# Fitting a nanobody to a DUF3237 domain-containing protein

The site on this DUF3237 domain-containing protein posed a problem of mixed chemistry. Its strands carried hydrophobic side chains interspersed with polar ones, while its loops offered acidic residues, glycines and backbone groups. A binder had to cover nonpolar surface while compensating the polar atoms it took away from water. All structures and binding outcomes described here were computed, and none was measured.

Target sequence: MPTLTSLCTIVVTLDFTPIGKVGTGLRIDVPFSGVATSSHWDGERPVEGVDYVTIDGNGIQQLDIRGRIGTGKEVVSYRAVGRGNEAGPMELLVFETANEELAHLNSTIAVAVGSVDGNQLTLDVSAVER

Starting nanobody: QVQLVESGGGLVQAGGSLRLSCAASGSIDKFYEMGWYRQAPGKQRELVAAIRFNGRTNYGDFVKGRFTISRGNAKNTVYLQMNSLSVEDTAVYYCAADFFPYHSKDPDYWGQGTQVTVSS

Co-folded model of the target and the binder:
């Protein structure tokens, strides 16, 4: 049975850029910025990205995310897919980095549960382990 | 910036009807949800009616089929048709809108309100 191990906590501010009602539903781009904290590094690392959301005809939020944690030589790129509701998103994440100390992330699959308070999102990210 | 402007309020006799309009500064097709709230003297603000981008509607329990929310043919307007009005419907009516369902308590955008007064 796979287990979940805490990887990081992401706290971001969301900005909503409406695209509008299209054939697939209501399209919104959600730029975000904030910080990540983890036992894997000291202090806070910056987080930036965009969630390319579609809210479908049944009201389900379809999440499609590209983001970065850290900067410079420590940067980690990630992609996420997910589903959201009024309580917040749930996501599946994969990572890419050239940083040798974080290279284990290149073979890591993570899951996240988010909670929202106004325009602030807190994501608890856990690695999936064998 | 989103601006919402209500109109159609006024004085009406009990049993009468009014239609409230809310004009947005742009197309309402960008909103997840638009709606109407009211606040009577001495009471908390309460939901009257809401309409989502997919046409789904929701009404406060006190409406009891008397009010109908709709989108106008003009792309920037939402209406509240109020029928069978009673003195208890006297309140300031506010238009409200959200881009996304994550707001925790109140809609993101509010109009200034329009007074509805129902006389016996």
């Amino acid at each position: 049975m796979p287990t979940l191990t805490s990887l990081c906590t992401i706290v971001v501010t969301l900005d909503f850029t409406p695209i509008g009602k299209v054939g697939t539903g209501l399209r919104i781009d959600v730029p975000f910025s904030g910080v990540a904290t983890s036992s894997h590094w000291d202090g806070e690392r910056p987080v930036e990205g965009v969630d390319y959301v579609t809210i479908d005809g049944n009201g389900i939020q379809q999440l499609d995310i590209r983001g970065r944690i850290g900067t410079g030589k420590e940067v980690v790129s990630y992609r996420a897919v997910g589903r959201g509701n009024e309580a917040g998103p749930m996501e599946l994440l994969v990572f890419e980095t050239a940083n040798e100390e974080l290279a284990h992330l290149n073979s890591t699959i993570a899951v996240a549960v988010g909670s929202v308070d106004g325009n602030q999102l807190t994501l608890d990210v856990s690695a999936v382990e064998r | 910036q989103v601006q919402l402007v209500e109109s159609g309020g006024g004085l009406v006799q009990a049993g009468g009807s009014l239609r409230l309009s809310c004009a947005a500064s742009g197309s309402i097709d960008k909103f997840y949800e638009m709606g109407w709230y009211r606040q009577a003297p001495g009471k908390q603000r309460e939901l009257v009616a809401a309409i989502r981008f997919n046409g789904r509607t929701n009404y406060g329990d006190f409406v009891k089929g008397r009010f109908t929310i709709s989108r106008g043919n003009a792309k920037n307007t939402v209406y509240l048709q109020m029928n069978s009005l009673s003195v208890e419907d006297t309140a300031v009516y506010y238009c409200a809108a959200d881009f996304f369902p994550y707001h925790s308590k109140d809609p993101d955008y509010w109009g200034q309100g329009t007074q509805v007064t129902v006389s016996s």

Numbering runs sequentially along each chain and follows no antibody scheme. Each variant was made from, and compared with, the best design up to that point, called the parent sequence.

## 1. Asn54Tyr

Asn54Tyr, in CDR2, left predicted binding about the same. The asparagine had hydrogen-bonded to the backbone of target Gly57, whereas tyrosine lay against Gly57, Asn58 and Gly59. Elsewhere, CDR3 gained loop contacts and binder Asp29 lost its backbone bond to target Lys21. These changes may have cancelled, and the substitution was not kept.

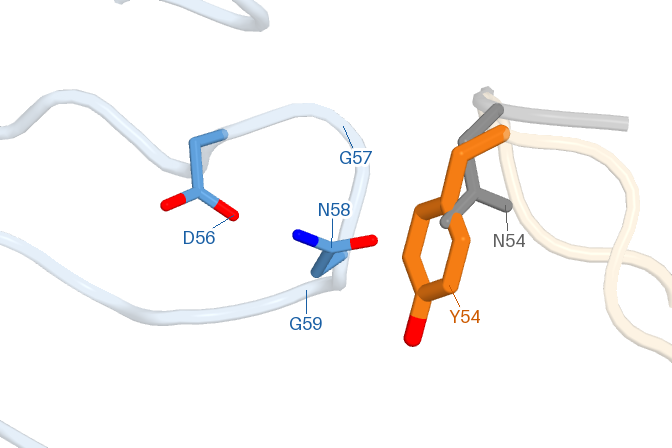
Asn54Tyr beside target Gly57, Asn58 and Gly59, with the old side chain gray, the new one orange and target residues blue. These views use one predicted model apiece and draw its polar contacts as dashes; some don't hold up in repeat predictions, and the text doesn't count them.

## 2. Lys30Ser

The CDR1 substitution Lys30Ser made no appreciable difference to predicted binding. Lysine had rested on target Pro18, while serine only grazed Pro18, Gly20 and Leu26. That packing therefore seemed to contribute little, and the parent sequence stood.

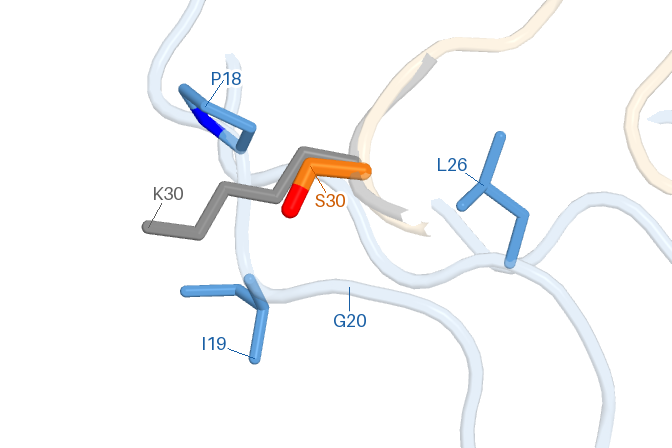
Lys30Ser near target Pro18, Gly20 and Leu26.

## 3. Phe53Glu + Tyr102Phe

Phe53Glu + Tyr102Phe was predicted to bind far more weakly. The variant could not be placed reliably, so its contacts were unknown. In CDR2, Phe53 had covered target Gly25, Leu26, Ile55 and Asp56; in CDR3, Tyr102 had hydrogen-bonded to target Gln61. A carboxylate facing hydrophobic residues and an aspartate was plausibly costly, but its effect could not be separated from losing the tyrosine hydroxyl.

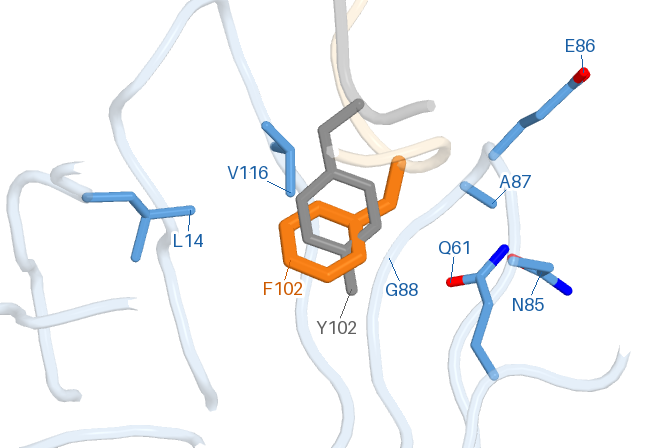
Tyr102Phe among target Leu14, Gln61, Glu86 and Val116.

## 4. Lys105Arg

With Lys105Arg in CDR3, the nanobody was predicted to bind more tightly. Lysine had found no stable partner, but arginine lay against target Phe16 and Gly118 and hydrogen-bonded to Asn119. Nearby, binder His103 reached target Glu86, and binder Ser104 bonded to the backbone of target Val116 and Gly118. Since charge was conserved, the flat guanidinium group and its hydrogen-bonding geometry probably made the difference. This variant became the parent sequence.

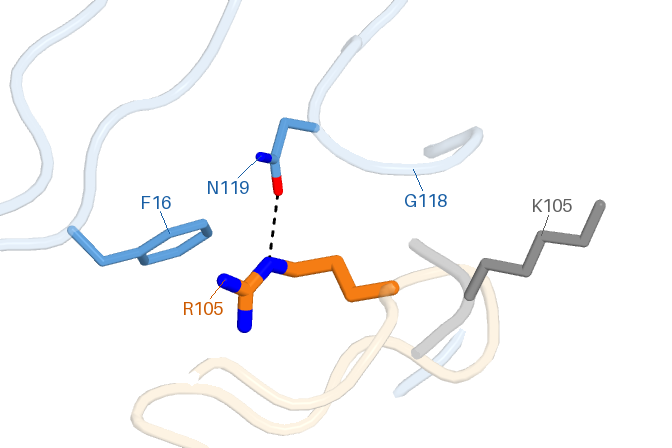
Lys105Arg by target Phe16, Gly118 and Asn119, with the old binder superimposed on the new pose.

## 5. Phe99Leu + Ser104Asn

Tighter binding was predicted for the CDR3 pair Phe99Leu + Ser104Asn. Leucine covered target Phe16 and Pro18 as phenylalanine had. Asparagine exchanged serine's bonds to the target backbone for a hydrogen bond to target Asp117. Binder His103 gained a backbone bond to target Gly118, although binder Tyr102 left target Gly88. The rearranged hydrogen bonds may have helped, but neither substitution was tested alone. Both were carried forward.

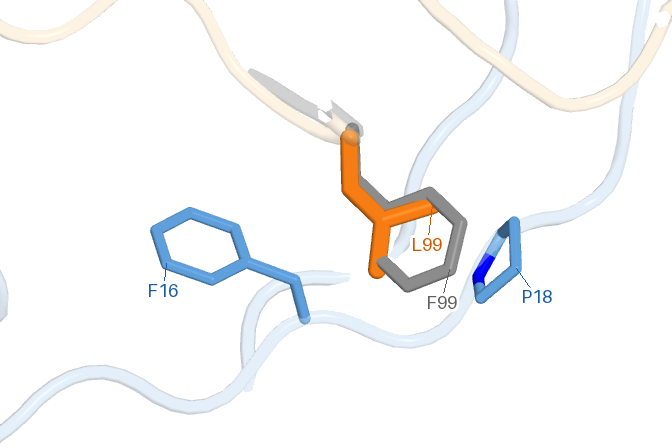
Phe99Leu against target Phe16 and Pro18.

## 6. His103Phe + Asn104Pro

His103Phe + Asn104Pro weakened predicted binding. Phenylalanine preserved the contacts with target Glu86 but not the backbone bond to Gly118. Proline gave up the bond to target Asp117, and binder Arg105 came off target Phe16. Having no amide hydrogen and a restricted backbone, proline may have distorted this stretch of CDR3, though its share of the loss was unknown.

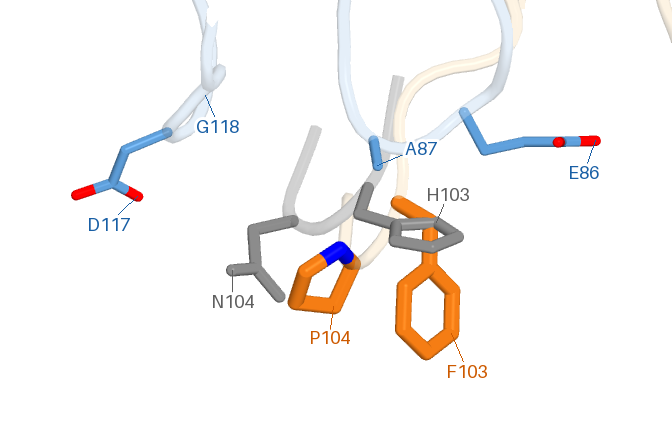
His103Phe + Asn104Pro near target Glu86, Asp117 and Gly118.

## 7. Arg52Ser + Pro101Thr + Arg105Asp

Predicted binding fell steeply with Arg52Ser + Pro101Thr + Arg105Asp. Arg52, in CDR2, had only brushed target Glu86, and serine made no lasting contact. Threonine traded proline's packing on target Ile55 for a hydrogen bond to Gln61. Aspartate lost all of Arg105's contacts. Removing positive charges and adding a negative one probably also suited the acidic target loops poorly.

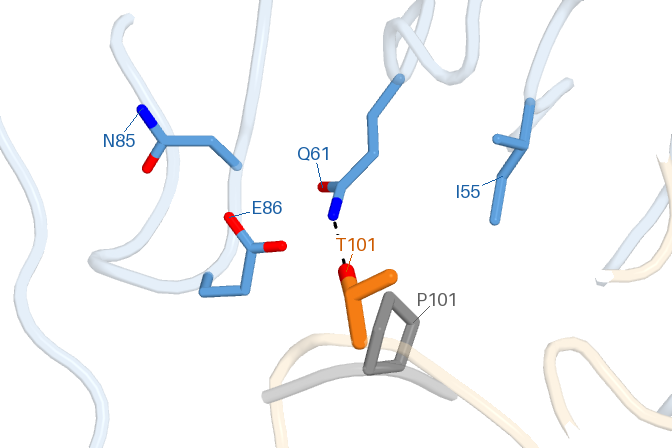
Pro101Thr with target Ile55, Gln61 and Glu86.

## 8. Pro101Arg

On its own, Pro101Arg was predicted to bind more weakly. Arginine lay against target Glu86 instead of Ile55, and neighbouring binder Tyr102 lost target Leu14 and Phe16. Approaching an acidic residue was evidently not enough. Proline seemed to provide both a nonpolar contact and a loop shape that positioned its neighbour.

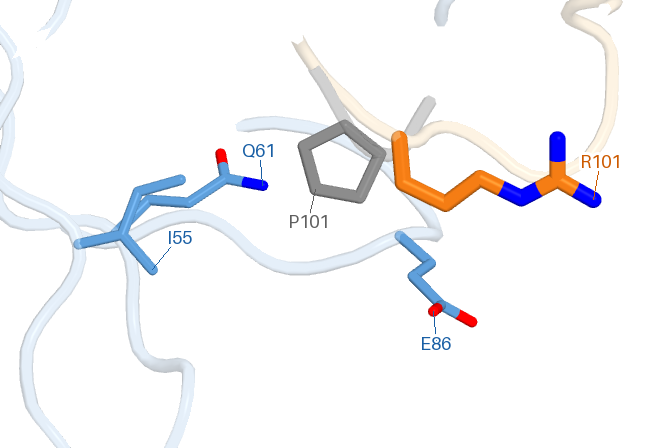
Pro101Arg beside target Ile55, Gln61 and Glu86.

## 9. Phe100Trp + Pro101Ala

Much weaker binding was predicted for Phe100Trp + Pro101Ala. Binder Phe100 had sat on the strands among target Phe16, Ile28, Val53, Ile55 and Gln61. Tryptophan reached target Val30, but neither new residue held Ile55, and CDR3 lost hydrogen bonds to target Asp117 and Gly118. A bulkier ring next to a more flexible backbone may have unseated the loop.

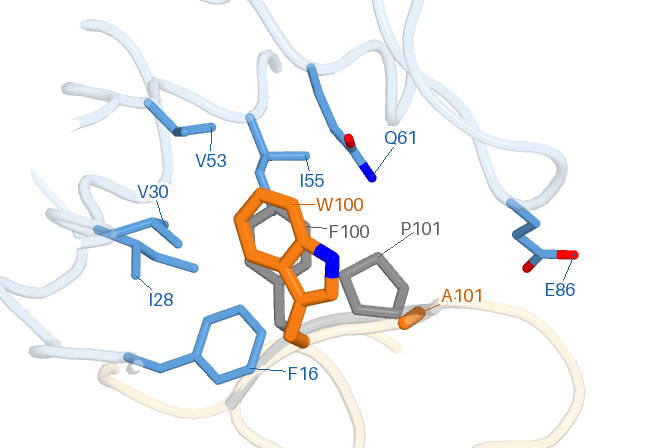
Phe100Trp + Pro101Ala among target Phe16, Ile28, Val30 and Ile55.

## 10. Tyr102Val

Tyr102Val lowered the predicted affinity. Tyrosine had spanned target Leu14, Phe16, Glu86 and Val116, whereas valine reached only Val116 and Gly118. The bonds from binder His103 and Asn104 to target Gly118 and Asp117 also disappeared. A short, branched side chain apparently could not bridge strands and loops as the ring had.

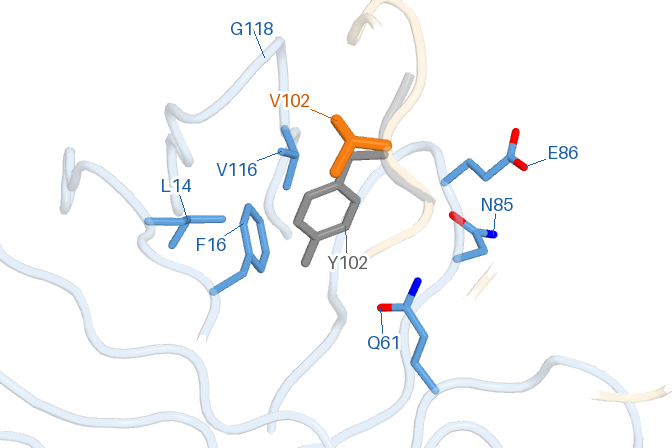
Tyr102Val with target Leu14, Phe16, Glu86, Val116 and Gly118.

## 11. His103Asp

His103Asp was predicted to bind about as tightly as the parent sequence, which was retained. Despite its charge, aspartate kept the packing and backbone bond with target Glu86. The backbone bond to target Gly118 passed to binder Asn104, which released target Asp117. Position 103 seemed to work largely through its main chain, which would explain the tolerance.

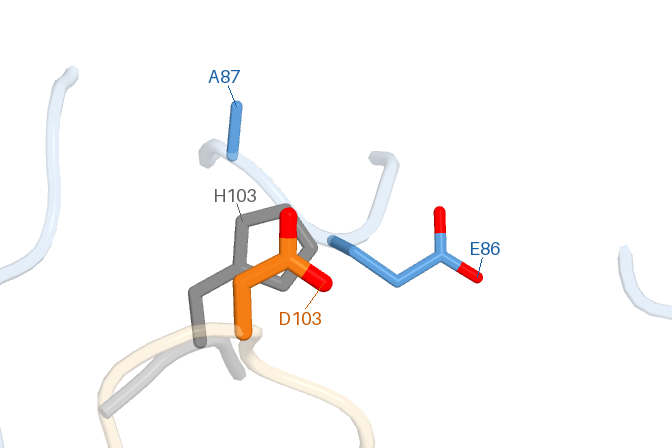
His103Asp beside target Glu86 and Ala87.

## 12. Leu99Tyr

Predicted binding was essentially unchanged by Leu99Tyr, so leucine stayed. Tyrosine covered target Phe16 and Pro18, just as leucine and phenylalanine had. The position appeared to accept a sizeable nonpolar surface, whether aromatic or aliphatic.

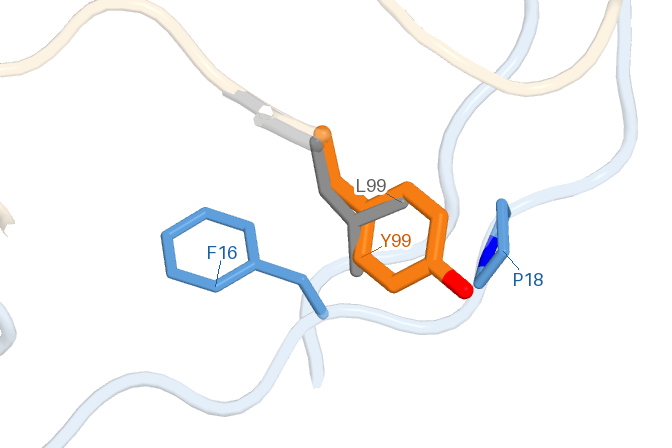
Leu99Tyr against target Phe16 and Pro18.

## 13. Asp29Ala + Tyr32Asn + Tyr102Phe

The variant Asp29Ala + Tyr32Asn + Tyr102Phe was predicted to bind far more weakly. Binder residues 29 and 53 both lost their backbone bonds to target Lys21, and Asn32 scarcely reached target Leu26 and Ile55, which tyrosine had covered. Phe102 retained the packing of Tyr102. The contacts thus pointed toward CDR1, although Tyr102Phe had now appeared in two large losses and could not be assumed harmless.

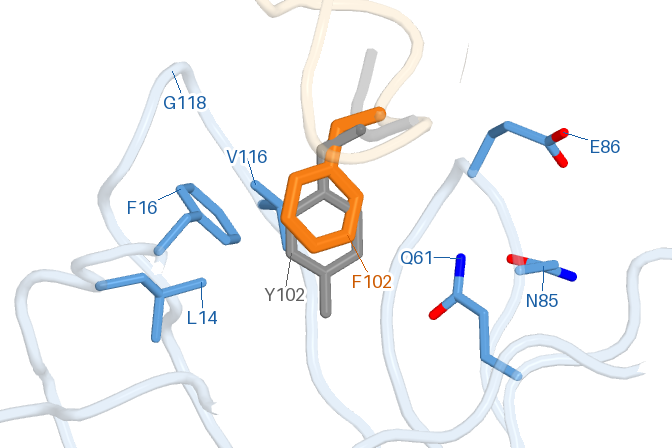
Tyr102Phe near target Leu14, Phe16, Glu86 and Val116.

## 14. Lys30Leu + Phe100Ser + Arg105Gly

Together, Lys30Leu + Phe100Ser + Arg105Gly gave weaker predicted binding. Leucine maintained the contact with target Pro18. Serine, however, touched only Phe16 of the target's hydrophobic patch, and glycine replaced none of arginine's interactions. Binder His103 also detached from target Glu86. Stripping large side chains from CDR3 was the likeliest cause.

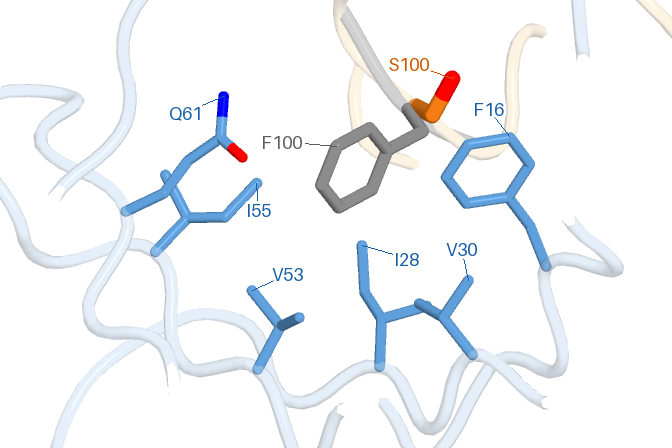
Phe100Ser over target Phe16, Ile28, Val53 and Ile55.

## 15. Phe100Ile + Tyr102Asn + His103Tyr

With Phe100Ile + Tyr102Asn + His103Tyr, the nanobody was predicted to bind more weakly. Isoleucine reached only target Phe16 and Ile28, and asparagine merely skimmed Gly118. Tyr103 took over much of Tyr102's surface, contacting target Phe16, Glu86 and Val116, and also bonded to Gln61. This may have compensated in part, but the binder's backbone bonds to target Lys21 were lost.

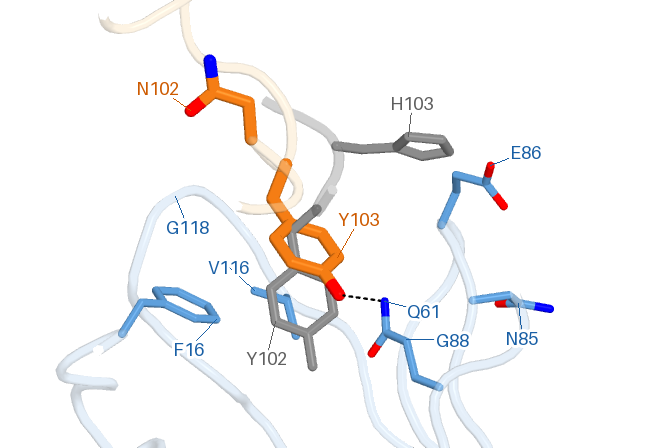
Tyr102Asn + His103Tyr among target Phe16, Gln61, Glu86 and Val116.

## 16. Pro101Ile + Asn104Phe

A large drop in predicted affinity followed Pro101Ile + Asn104Phe. Isoleucine met target Gln61 rather than Ile55, while phenylalanine forfeited the bond to target Asp117 for a glancing contact with Val116. Binder Tyr102 and Arg105 both left target Phe16. Extra hydrophobic bulk apparently could not replace loop geometry and a polar partner.

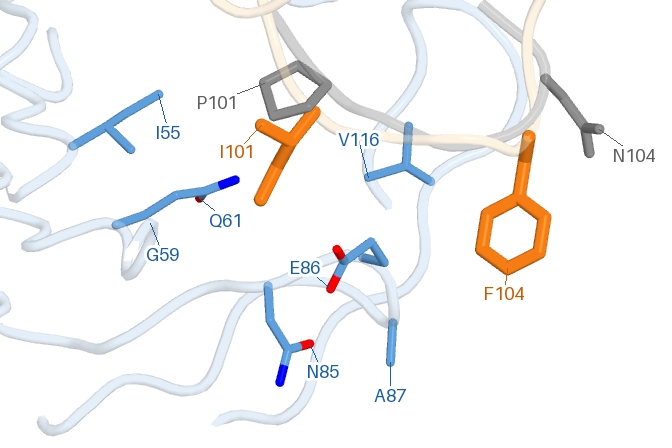
Pro101Ile + Asn104Phe near target Ile55, Gln61 and Val116.

## 17. Asp29Tyr + Lys30Leu + His103Arg

Asp29Tyr + Lys30Leu + His103Arg was predicted to bind more tightly and became the parent sequence. Tyr29 kept the backbone bond to target Lys21 and also packed against that residue, as binder Phe53 now did. Leu30 stayed on target Pro18. Arg103 preserved the backbone bonds to target Glu86 and Gly118 and extended its packing to Ala87. Broader packing and a positive charge near the glutamate could both have helped, but no substitution was isolated.

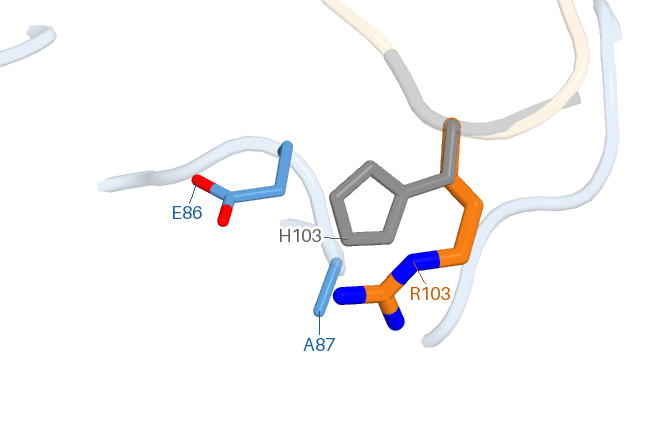
His103Arg beside target Glu86 and Ala87.

## 18. Tyr29Asp + Phe100Asn + Arg103Phe

Binding was predicted to be much weaker after Tyr29Asp + Phe100Asn + Arg103Phe. Aspartate retained the contacts with target Lys21. Asparagine hydrogen-bonded to target Gln61 but abandoned Val30, Val53 and Ile55, and Phe103 moved to target Val116, losing the backbone bonds to Glu86 and Gly118. The new polar contact probably could not repay the lost hydrophobic burial and backbone pairing.

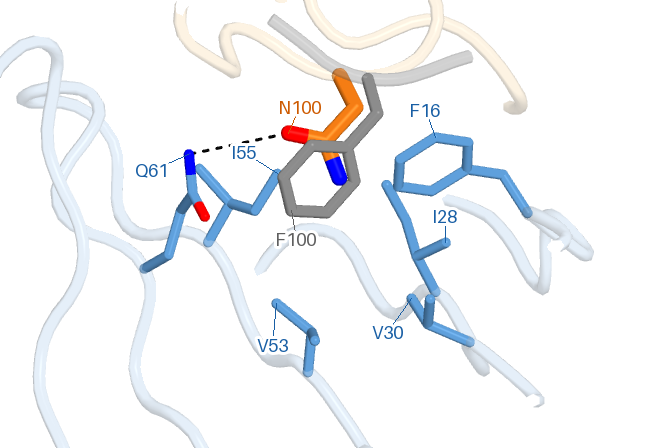
Phe100Asn over target Phe16, Ile28, Val53 and Gln61.

## What this target wants from a binder

The best design was variant 17, carrying Asp29Tyr + Lys30Leu + Phe99Leu + His103Arg + Ser104Asn + Lys105Arg. It was predicted to bind far more tightly than the starting nanobody, and its interface was modelled with confidence.

Final sequence: QVQLVESGGGLVQAGGSLRLSCAASGSIYLFYEMGWYRQAPGKQRELVAAIRFNGRTNYGDFVKGRFTISRGNAKNTVYLQMNSLSVEDTAVYYCAADLFPYRNRDPDYWGQGTQVTVSS

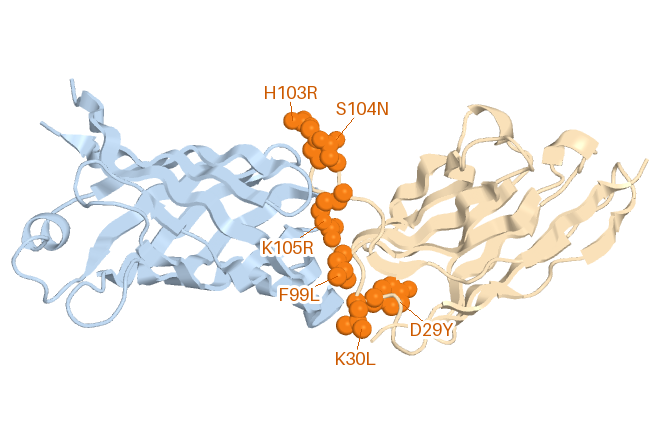
The final complex, with the target pale blue, the binder pale orange and side chains that differ from the start as orange spheres.

The predictions favored an unchanged CDR3 core: Phe100 on the target's hydrophobic strands, Pro101 against target Ile55, and Tyr102 spanning target Leu14, Phe16, Glu86 and Val116. Beyond it they favored polar residues facing the target loops, with binder Arg103 pairing its backbone with Glu86 and Gly118, binder Asn104 bonding to Asp117, and binder Arg105 to Asn119. Only Arg105 had its benefit shown in isolation.

On the other flank, binder Tyr32 and Phe53 laid aromatic rings over target Leu26 and Ile55, while the backbones of binder residues 29 and 53 held target Lys21. Binder positions 30, 54 and 99 tolerated the alternatives tried singly, as did 103.

The predictions disfavored replacing Pro101 or shortening Tyr102. With less certainty, because the substitutions came in groups, they also disfavored resizing Phe100, putting small or polar residues in place of the interface aromatics, and removing the hydrogen-bonding side chains at 104 and 105.